Engineer: The target is a nuclear transport factor 2 family protein from Deferribacterales: MMTPKQIIEHRARLYTEKNGGGVYDLYSENSDLKRFFTDIESFCVRFSEITGESSHAGLNIVKELVKGKLAEVTFIEYFSKEDKILSFFSRSRLILEEGRWRILREEREMSIK

The starting antibody Fv, numbered sequentially along each chain, is: VH: QVQLVQSGAEVKKPGSSVKVSCKASGGTDKDALYSWVRQAPGQGLEWMGWILQFNGKTNYAQKFQGRVIITADESSNTAYMELNSLKSEDTAVYYCAKREGSNFLPLFLVFEYEKLIWGQGTMVTVSS VL: DIVLTQTPLSLPVSLGDQASISCRSSQSELDSFEDNDLHWYLQKPGQSPKLLIYKTSKRASGVPDRFSGSGSGTDFTLKISRVEAEDLGVYFCSQDDGGPGLTFGAGTKLELK

The two are predicted to dock like this:
Amino acid sequence: MMTPKQIIEHRARLYTEKNGGGVYDLYSENSDLKRFFTDIESFCVRFSEITGESSHAGLNIVKELVKGKLAEVTFIEYFSKEDKILSFFSRSRLILEEGRWRILREEREMSIK
Amino acid sequence: QVQLVQSGAEVKKPGSSVKVSCKASGGTDKDALYSWVRQAPGQGLEWMGWILQFNGKTNYAQKFQGRVIITADESSNTAYMELNSLKSEDTAVYYCAKREGSNFLPLFLVFEYEKLIWGQGTMVTVSS
Amino acid sequence: DIVLTQTPLSLPVSLGDQASISCRSSQSELDSFEDNDLHWYLQKPGQSPKLLIYKTSKRASGVPDRFSGSGSGTDFTLKISRVEAEDLGVYFCSQDDGGPGLTFGAGTKLELK
């Protein structure tokens, strides 16, 4: 079973592999993402468009907190687009469902260096 | 700078329908979220629902489920709210509000809270 | 669904007074993780609402520093250090979590004595 930190690290690999279906499956059915994208095929089409214009460029886990069935991972994630590196200070909340950590909600703030 | 311009005031009879438009100018964000909120005279703000422009996904407040239809037309950059079976209690100012995405949907759902833009409001009066 | 309870519903003031408005959320955000999704709006007569404070304590662009927000968990406060005439109107707290959209409190009318 992956830890909350390992879920975020795995998602970064899935971004690099351009595996939209894999990314979608990391999210809880009650997540904000799945409330907006209830159709995995439409999610994957949009995912492919974005990952065709940008590449995952790095991940730095800052903090992991676990309390019972809830967790929060704070991290900085980098994407390259049009020869620029964009960084996002991020906070993901995860919930333990049927023995698996799933992403429930996320906040990100873009920072440019 | 994004601006939202709503259609003009309307006077309606009970039992009829109204469709309010909300045209966005200046923005190019395909990942926008449009919300509809109303305010009866002298009362507070009441959320009606939202639509995600990209895929047309809607979410309606339970009170309006079955009576409200929210749509968006990407080509004209316009959102619409239609409220059916109007009653005198539906007399209100109807607002649209747009929250722009980060241009990274669906990698992650980030909406720019500072850039929540409101339309000017549309008065809908329901009277016999 | 989230219910936001504002107190007071009416707040008579003199210009120059300090004002404090409370908002309580029926849905506890996770106290083990700082939650910053509570927002404050001002609506002046005949106008649409204007964002003042987002994510509990962040001032929106152009908002004077006499406005401050604080709170955590279920209890949030908006303070105005010195009320000016342009501050009169109705203040709404608002919360979203991706699902219910823009949930609003009933409002607090800031008015002259």
């Amino acid at each position: 079973m992956m830890t909350p930190k390992q879920i975020i690290e795995h998602r970064a690999r899935l971004y690099t592999e351009k595996n939209g279906g894999g990314v979608y499956d990391l999210y809880s059915e009650n997540s904000d993402l799945k409330r907006f994208f209830t159709d995995i095929e439409s999610f994957c089409v949009r995912f492919s468009e974005i990952t065709g214009e940008s590449s995952h460029a790095g991940l730095n886990i800052v903090k992991e907190l676990v309390k019972g069935k809830l967790a929060e991972v704070t991290f900085i994630e980098y994407f390259s687009k049009e020869d620029k590196i964009l960084s996002f200070f991020s906070r993901s909340r995860l919930i333990l469902e049927e023995g698996r950590w799933r992403i429930l909600r996320e906040e990100r703030e873009m920072s440019i260096k | 700078q994004v601006q939202l311009v709503q259609s003009g005031a309307e006077v309606k009879k009970p039992g009829s329908s109204v469709k309010v438009s909300c045209k966005a100018s200046g923005g190019t964000d395909k990942d926008a979220l449009y919300s509809w909120v109303r305010q009866a005279p002298g009362q507070g703000l009441e959320w009606m629902g939202w639509i995600l422009q990209f895929n047309g996904k809607t979410n309606y407040a339970q009170k309006f489920q079955g009576r409200v239809i929210i749509t968006a037309d990407e080509s004209s950059n316009t959102a619409y709210m239609e409220l059916n079976s109007l009653k005198s209690e539906d007399t209100a100012v109807y607002y649209c509000a747009k929250r722009e995405g980060s241009n990274f949907l669906p990698l992650f759902l980030v909406f720019e809270y500072e850039k929540l833009i409101w339309g000017q409001g549309t008065m809908v009066t329901v009277s016999s | 669904d989230i219910v936001l309870t504002q107190t007071p519903l009416s707040l008579p003031v003199s210009l120059g007074d300090q004002a404090s408005i409370s908002c309580r959320s029926s849905q506890s955000e996770l106290d083990s993780f700082e939650d910053n999704d509570l927002h404050w709006y001002l609506q002046k007569p005949g106008q649409s609402p204007k964002l003042l404070i987002y994510k509990t304590s962040k001032r929106a662009s152009g908002v004077p520093d006499r406005f401050s927000g604080s709170g955590s968990g279920t209890d949030f406060t908006l303070k105005i250090s010195r009320v000016e005439a342009e501050d009169l109107g109705v203040y709404f707290c608002s919360q979203d979590d991706g699902g219910p959209g823009l949930t609003f409190g009933a409002g607090t009318k800031l008015e002259l004595k």

Analyst: All structures and binding effects here are computed by a model, not measured.

Engineer: What does VL D37Y+G98K do?

Analyst: Predicted affinity is about the same, so the parent stays. In CDR-L1, Y37 removes a negative charge near target E107, hydrogen-bonds to R93 and E107, and lies against R105. In CDR-L3, K98 only grazes target R35. The chemistry looks favorable, yet the pair brings no net benefit.

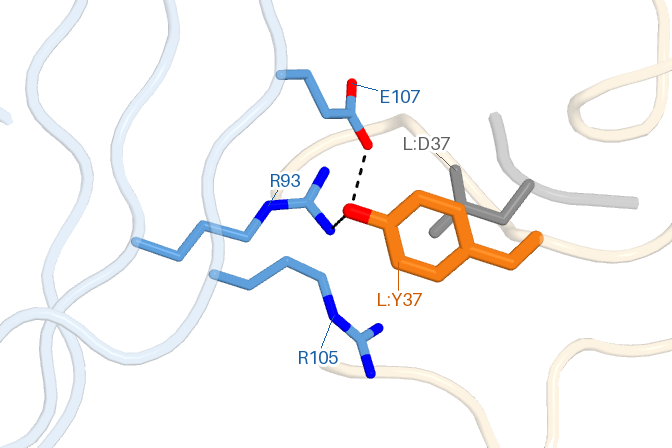
VL D37Y with target R93, R105 and E107, showing the old side chain in gray, the new in orange and target residues in blue. Here and below, any dashes link polar atoms that lie close in one sampled model; some don't hold up in repeat predictions, and the text doesn't count them.

Engineer: And VH L52F, in CDR-H2?

Analyst: Predicted affinity rises, and this becomes the parent. Leucine contacts target F36, while phenylalanine reaches both F36 and F37, suggesting that a larger ring suits this aromatic patch. Nearby, VH K30 meets target R46, VH K57 meets T38, and VH N55 hydrogen-bonds to S42.

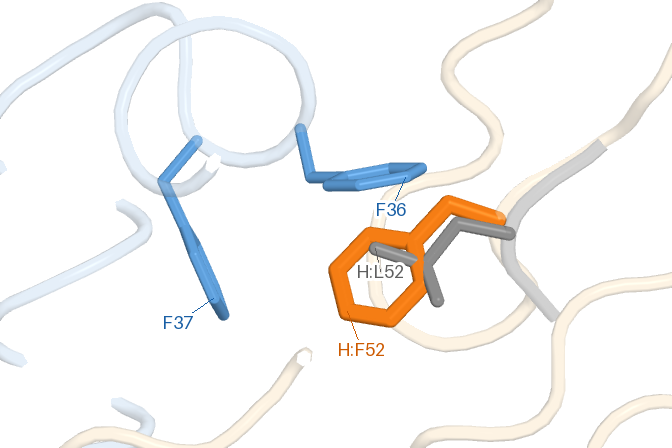
VH L52F beside target F36 and F37.

Engineer: What about VH L105G, in CDR-H3?

Analyst: Predicted binding holds steady, and the parent is kept. Leucine rests against target F79, F88 and R108, whereas glycine only brushes I50. Neighboring VH P106 moves from target F79 to F37, F43 and R46, so the loop may compensate by rearranging.

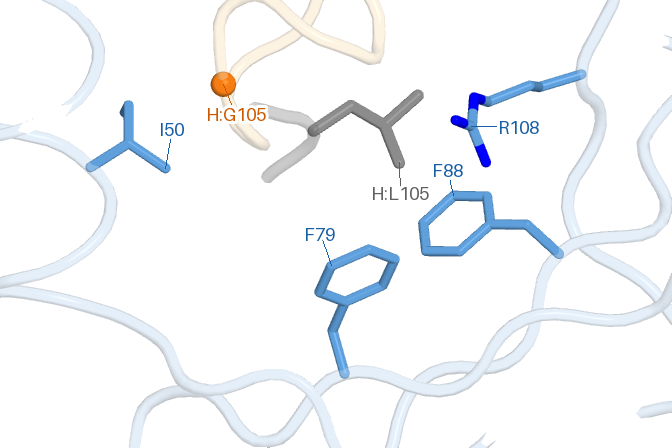
VH L105G with target I50, F79, F88 and R108.

Engineer: How does VH F54Y+P106I fare?

Analyst: It comes out about level in the prediction and is not adopted. In CDR-H2, Y54 keeps target F37 and R46 and adds a hydrogen bond to E49. In CDR-H3, I106 keeps target I50 but loses F79. The VH K30 salt bridge to E49 and VH N55 bond to S42 disappear, perhaps offsetting the new bond.

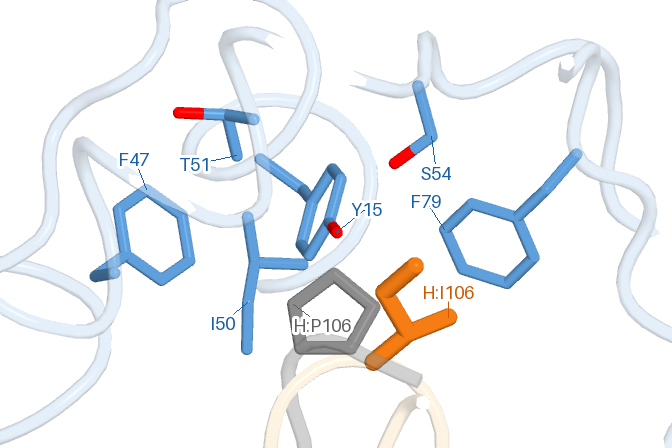
VH P106I among target residues including I50 and F79.

Engineer: And VH L105I?

Analyst: Predicted affinity hardly moves, so leucine stays. Isoleucine retains target F88 but gives up F79 and R108, while VH F104 picks up target M110. Together with the glycine candidate, this suggests position 105 has little need of a particular side chain.

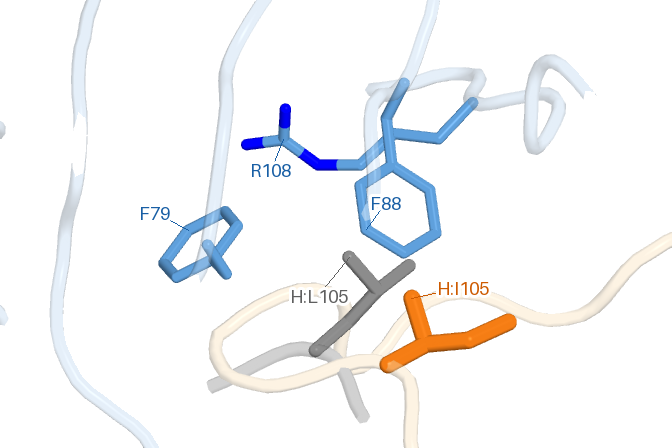
VH L105I with target F79, F88 and R108.

Engineer: What happens with VH F52L+V110M and VL S32N?

Analyst: There is a large predicted loss, and the parent stands. VH L52 lets go of target F37, M110 in CDR-H3 trades target E107 and R108 for E106, and N32 in CDR-L1 finds no lasting partner. VH K30 also loses target R46 and E49, and VH N55 loses S42. Undoing L52F probably contributes, but the other substitutions may share the cost.

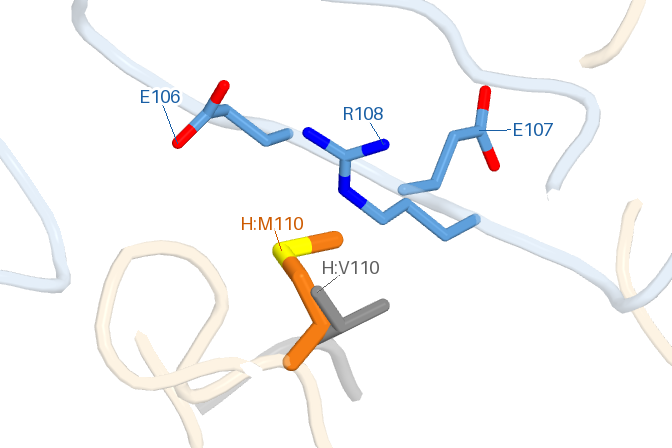
VH V110M near target E106, E107 and R108.

Engineer: What about VH F111V with VL D31W+G98I?

Analyst: Predicted binding is similar, so none is kept. In CDR-H3, V111 exchanges contact with target F36 for a backbone hydrogen bond to R108. VL I98 now touches F36, possibly compensating, and W31 in CDR-L1 leans on target R105. Like charges also approach each other: VL E34 and target E72, and VL K55 and target R91.

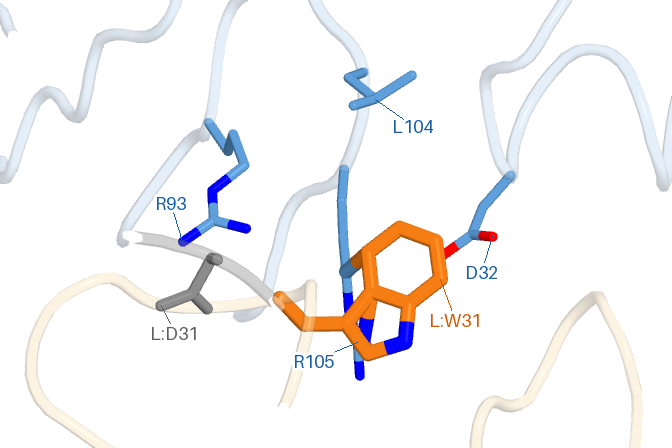
VL D31W with target D32, R93, L104 and R105, the old binder overlaid on the new pose.

Engineer: And VH F111W with VL D35Y?

Analyst: The prediction is roughly a tie, leaving the parent in place. VH W111 meets target F36 just as phenylalanine does. In CDR-L1, Y35 gives up a salt bridge to target R91 but removes a like charge near E107 and settles against R93 and R105. These effects may cancel.

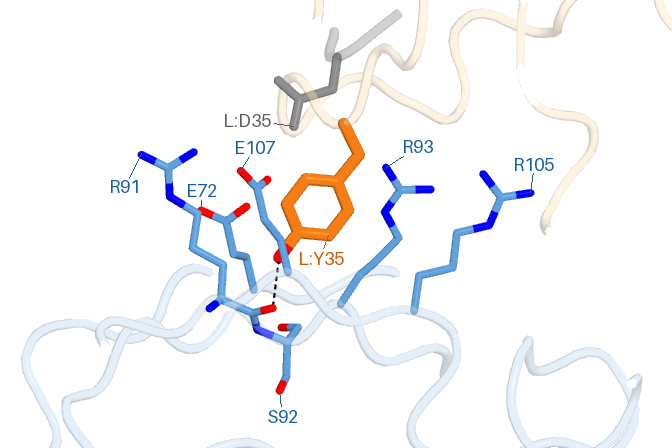
VL D35Y among target residues including R91, R93, R105 and E107.

Engineer: How about VH K30Q+F108L with VL F33I?

Analyst: Predicted affinity falls, so the candidate is dropped. In CDR-H1, Q30 avoids a like charge beside target R46 but forfeits the E49 salt bridge. In CDR-L1, I33 keeps target L70, A71 and E72 but misses L65. VH N55 also loses its bond to S42. These losses may outweigh the spread of L108, in CDR-H3, from target I50 onto F37 and F43, though no substitution is isolated.

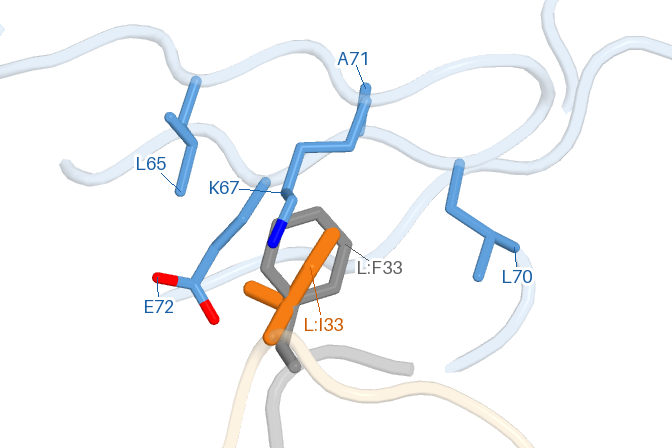
VL F33I with target L65, K67, L70, A71 and E72.

Engineer: What comes of VH L109F with VL S32W+K55H?

Analyst: Predicted affinity is essentially unchanged, and the parent remains. In CDR-H3, F109 adds target L33 and F43 to its F37 contact, while VL W32 covers target L70 and A71. In CDR-L2, H55 still touches target E107 but lacks lysine's salt bridge, and VH N55 loses S42. Added packing may be balancing lost polar bonds.

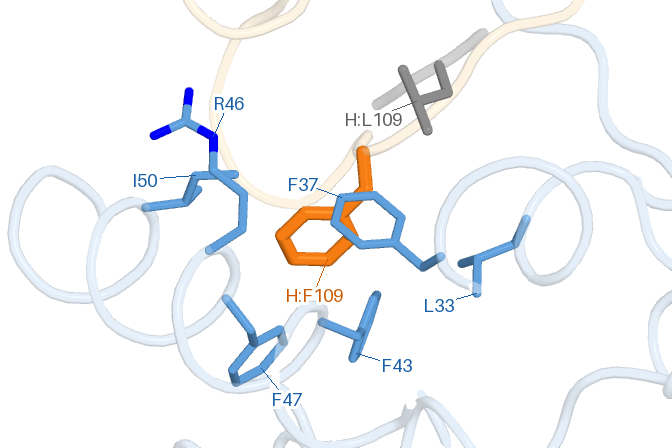
VH L109F with target residues including L33, F37 and F43, the old binder overlaid on the new pose.

Engineer: And VH F111S+E112V with VL D97G?

Analyst: It comes out ahead in the prediction and becomes the parent. VH S111 leaves target F36, and V112 takes up that contact where glutamate had no steady partner. In CDR-L3, G97 replaces another unengaged acid and skims target R105. VL D96 gains a salt bridge to target R35, and VH F54 reaches V45. Shedding unpaired charges may help, but the credit belongs to the set.

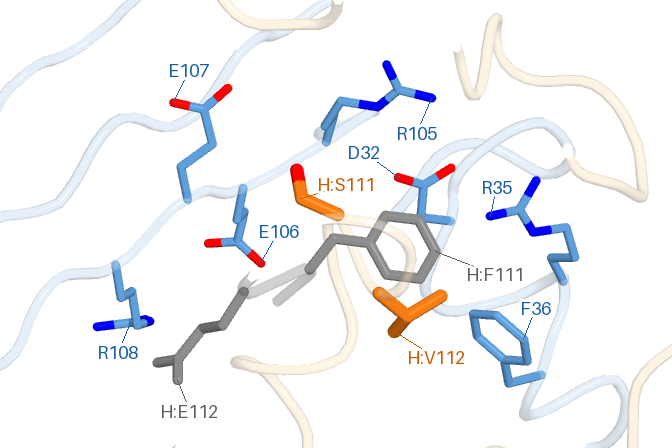
VH F111S+E112V with target residues including F36, E106 and E107.

Engineer: What does VH L33I with VL P100F give?

Analyst: A predicted gain, and both are carried forward. In CDR-H1, I33 preserves the contact with target F36. In CDR-L3, F100 lies against target R35, which proline scarcely reaches, plausibly because aromatic rings pair well with arginine. The VL G99 backbone switches its hydrogen bond from target R35 to D32, while the recent VL D96 bridge and target V45 contact vanish. The separate contributions are unknown.

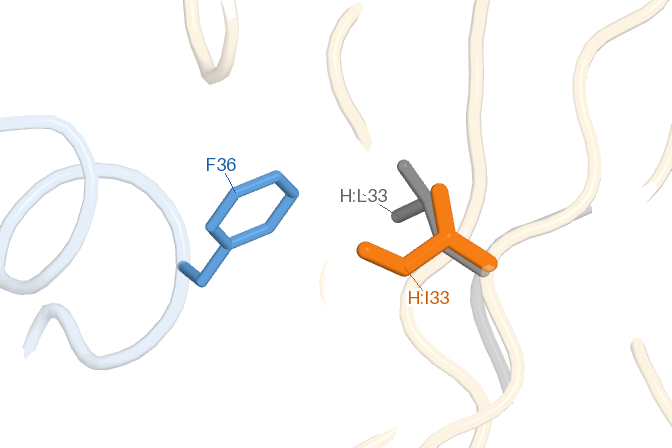
VH L33I beside target F36.

Engineer: How does VH I33M+L107I with VL G98S do?

Analyst: Predicted binding is weaker, so the parent stays. The local contacts explain little: VH M33 still meets target F36, VH 107 in CDR-H3 has no stable contact either way, and VL 98 remains peripheral. Farther off, VL K55 and K58 lose salt bridges to target E109, which might matter.

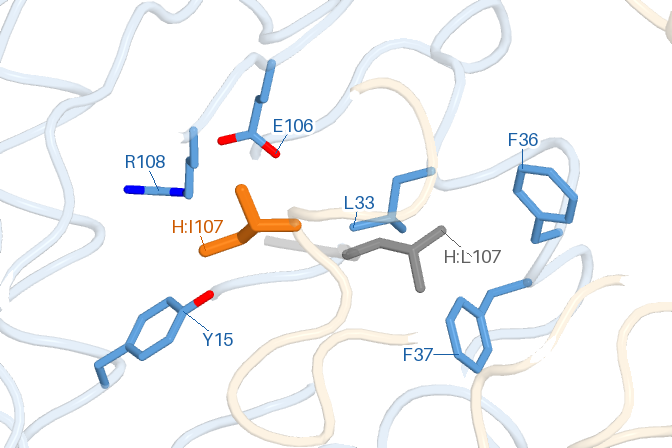
VH L107I with target residues including Y15, F36 and F37.

Engineer: And VH F54I+F108W with VL D96M?

Analyst: This candidate comes out behind in the prediction and is set aside. VH I54 retains target F37 and R46, VH W108 shifts from target F37 to R108, and M96 in CDR-L3 makes only glancing contacts. VL K55 loses its bridge to target E109, and VL G99 its bond to D32. Those losses could contribute, but cannot be assigned to one substitution.

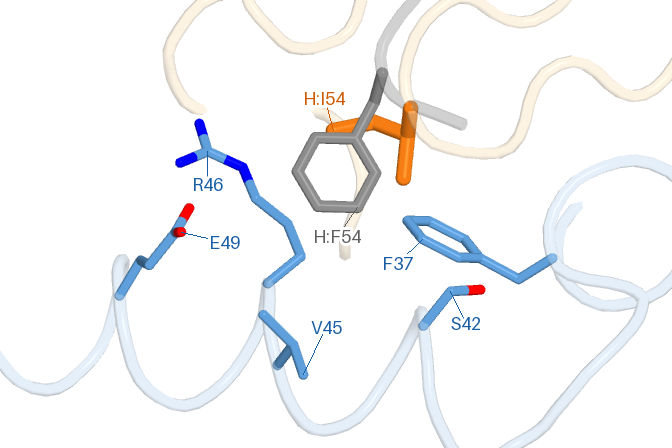
VH F54I with target F37, S42, V45, R46 and E49.

Engineer: Which design is best overall?

Analyst: The one carrying VH L33I+L52F+F111S+E112V and VL D97G+P100F. Its predicted affinity is far higher than the starting design's, and its interface is modelled with confidence. Its sequence is: VH: QVQLVQSGAEVKKPGSSVKVSCKASGGTDKDAIYSWVRQAPGQGLEWMGWIFQFNGKTNYAQKFQGRVIITADESSNTAYMELNSLKSEDTAVYYCAKREGSNFLPLFLVSVYEKLIWGQGTMVTVSS VL: DIVLTQTPLSLPVSLGDQASISCRSSQSELDSFEDNDLHWYLQKPGQSPKLLIYKTSKRASGVPDRFSGSGSGTDFTLKISRVEAEDLGVYFCSQDGGGFGLTFGAGTKLELK

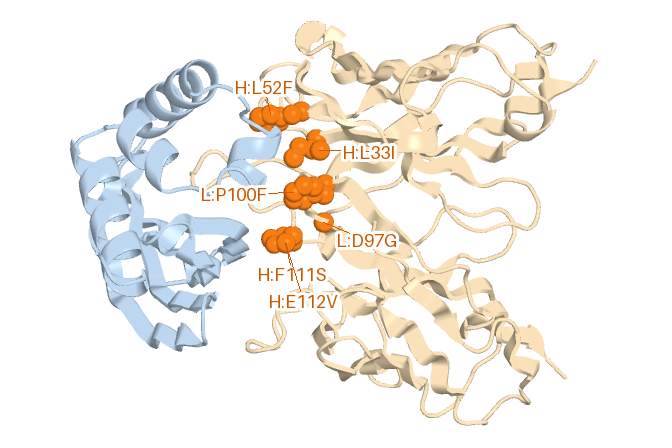
The final complex, with the target pale blue, the binder pale orange and substituted side chains as orange spheres.

Engineer: So what does this target want from a binder?

Analyst: The predictions favor hydrophobic cover over target F36 and F37, supplied by VH I33, W50, F52, F54 and F108. Phenylalanine at VH 52 has the clearest support, as the only substitution giving a predicted gain alone. Other rings meet separate patches: VH F104 at target L86 and F88, VL F33 at L65 and L70, and VL F100 at R35.

Around these, the predictions favor complementary charges: VH K30 for target E49, VH D31 for R46, VL D35 for R91, and VL K55 and K58 for E109. Small, uncharged residues at VH 111, VH 112 and VL 97 are favored as a group, while VH 105 tolerates both glycine and isoleucine.

They argue against replacing the rings at VH 52, VH 54, VH 108 or VL 33, or disturbing the bridges to target E109, although outside VH 52 that evidence comes from combined substitutions. Extra bulk bought at the expense of existing polar bonds tends to bring no predicted gain.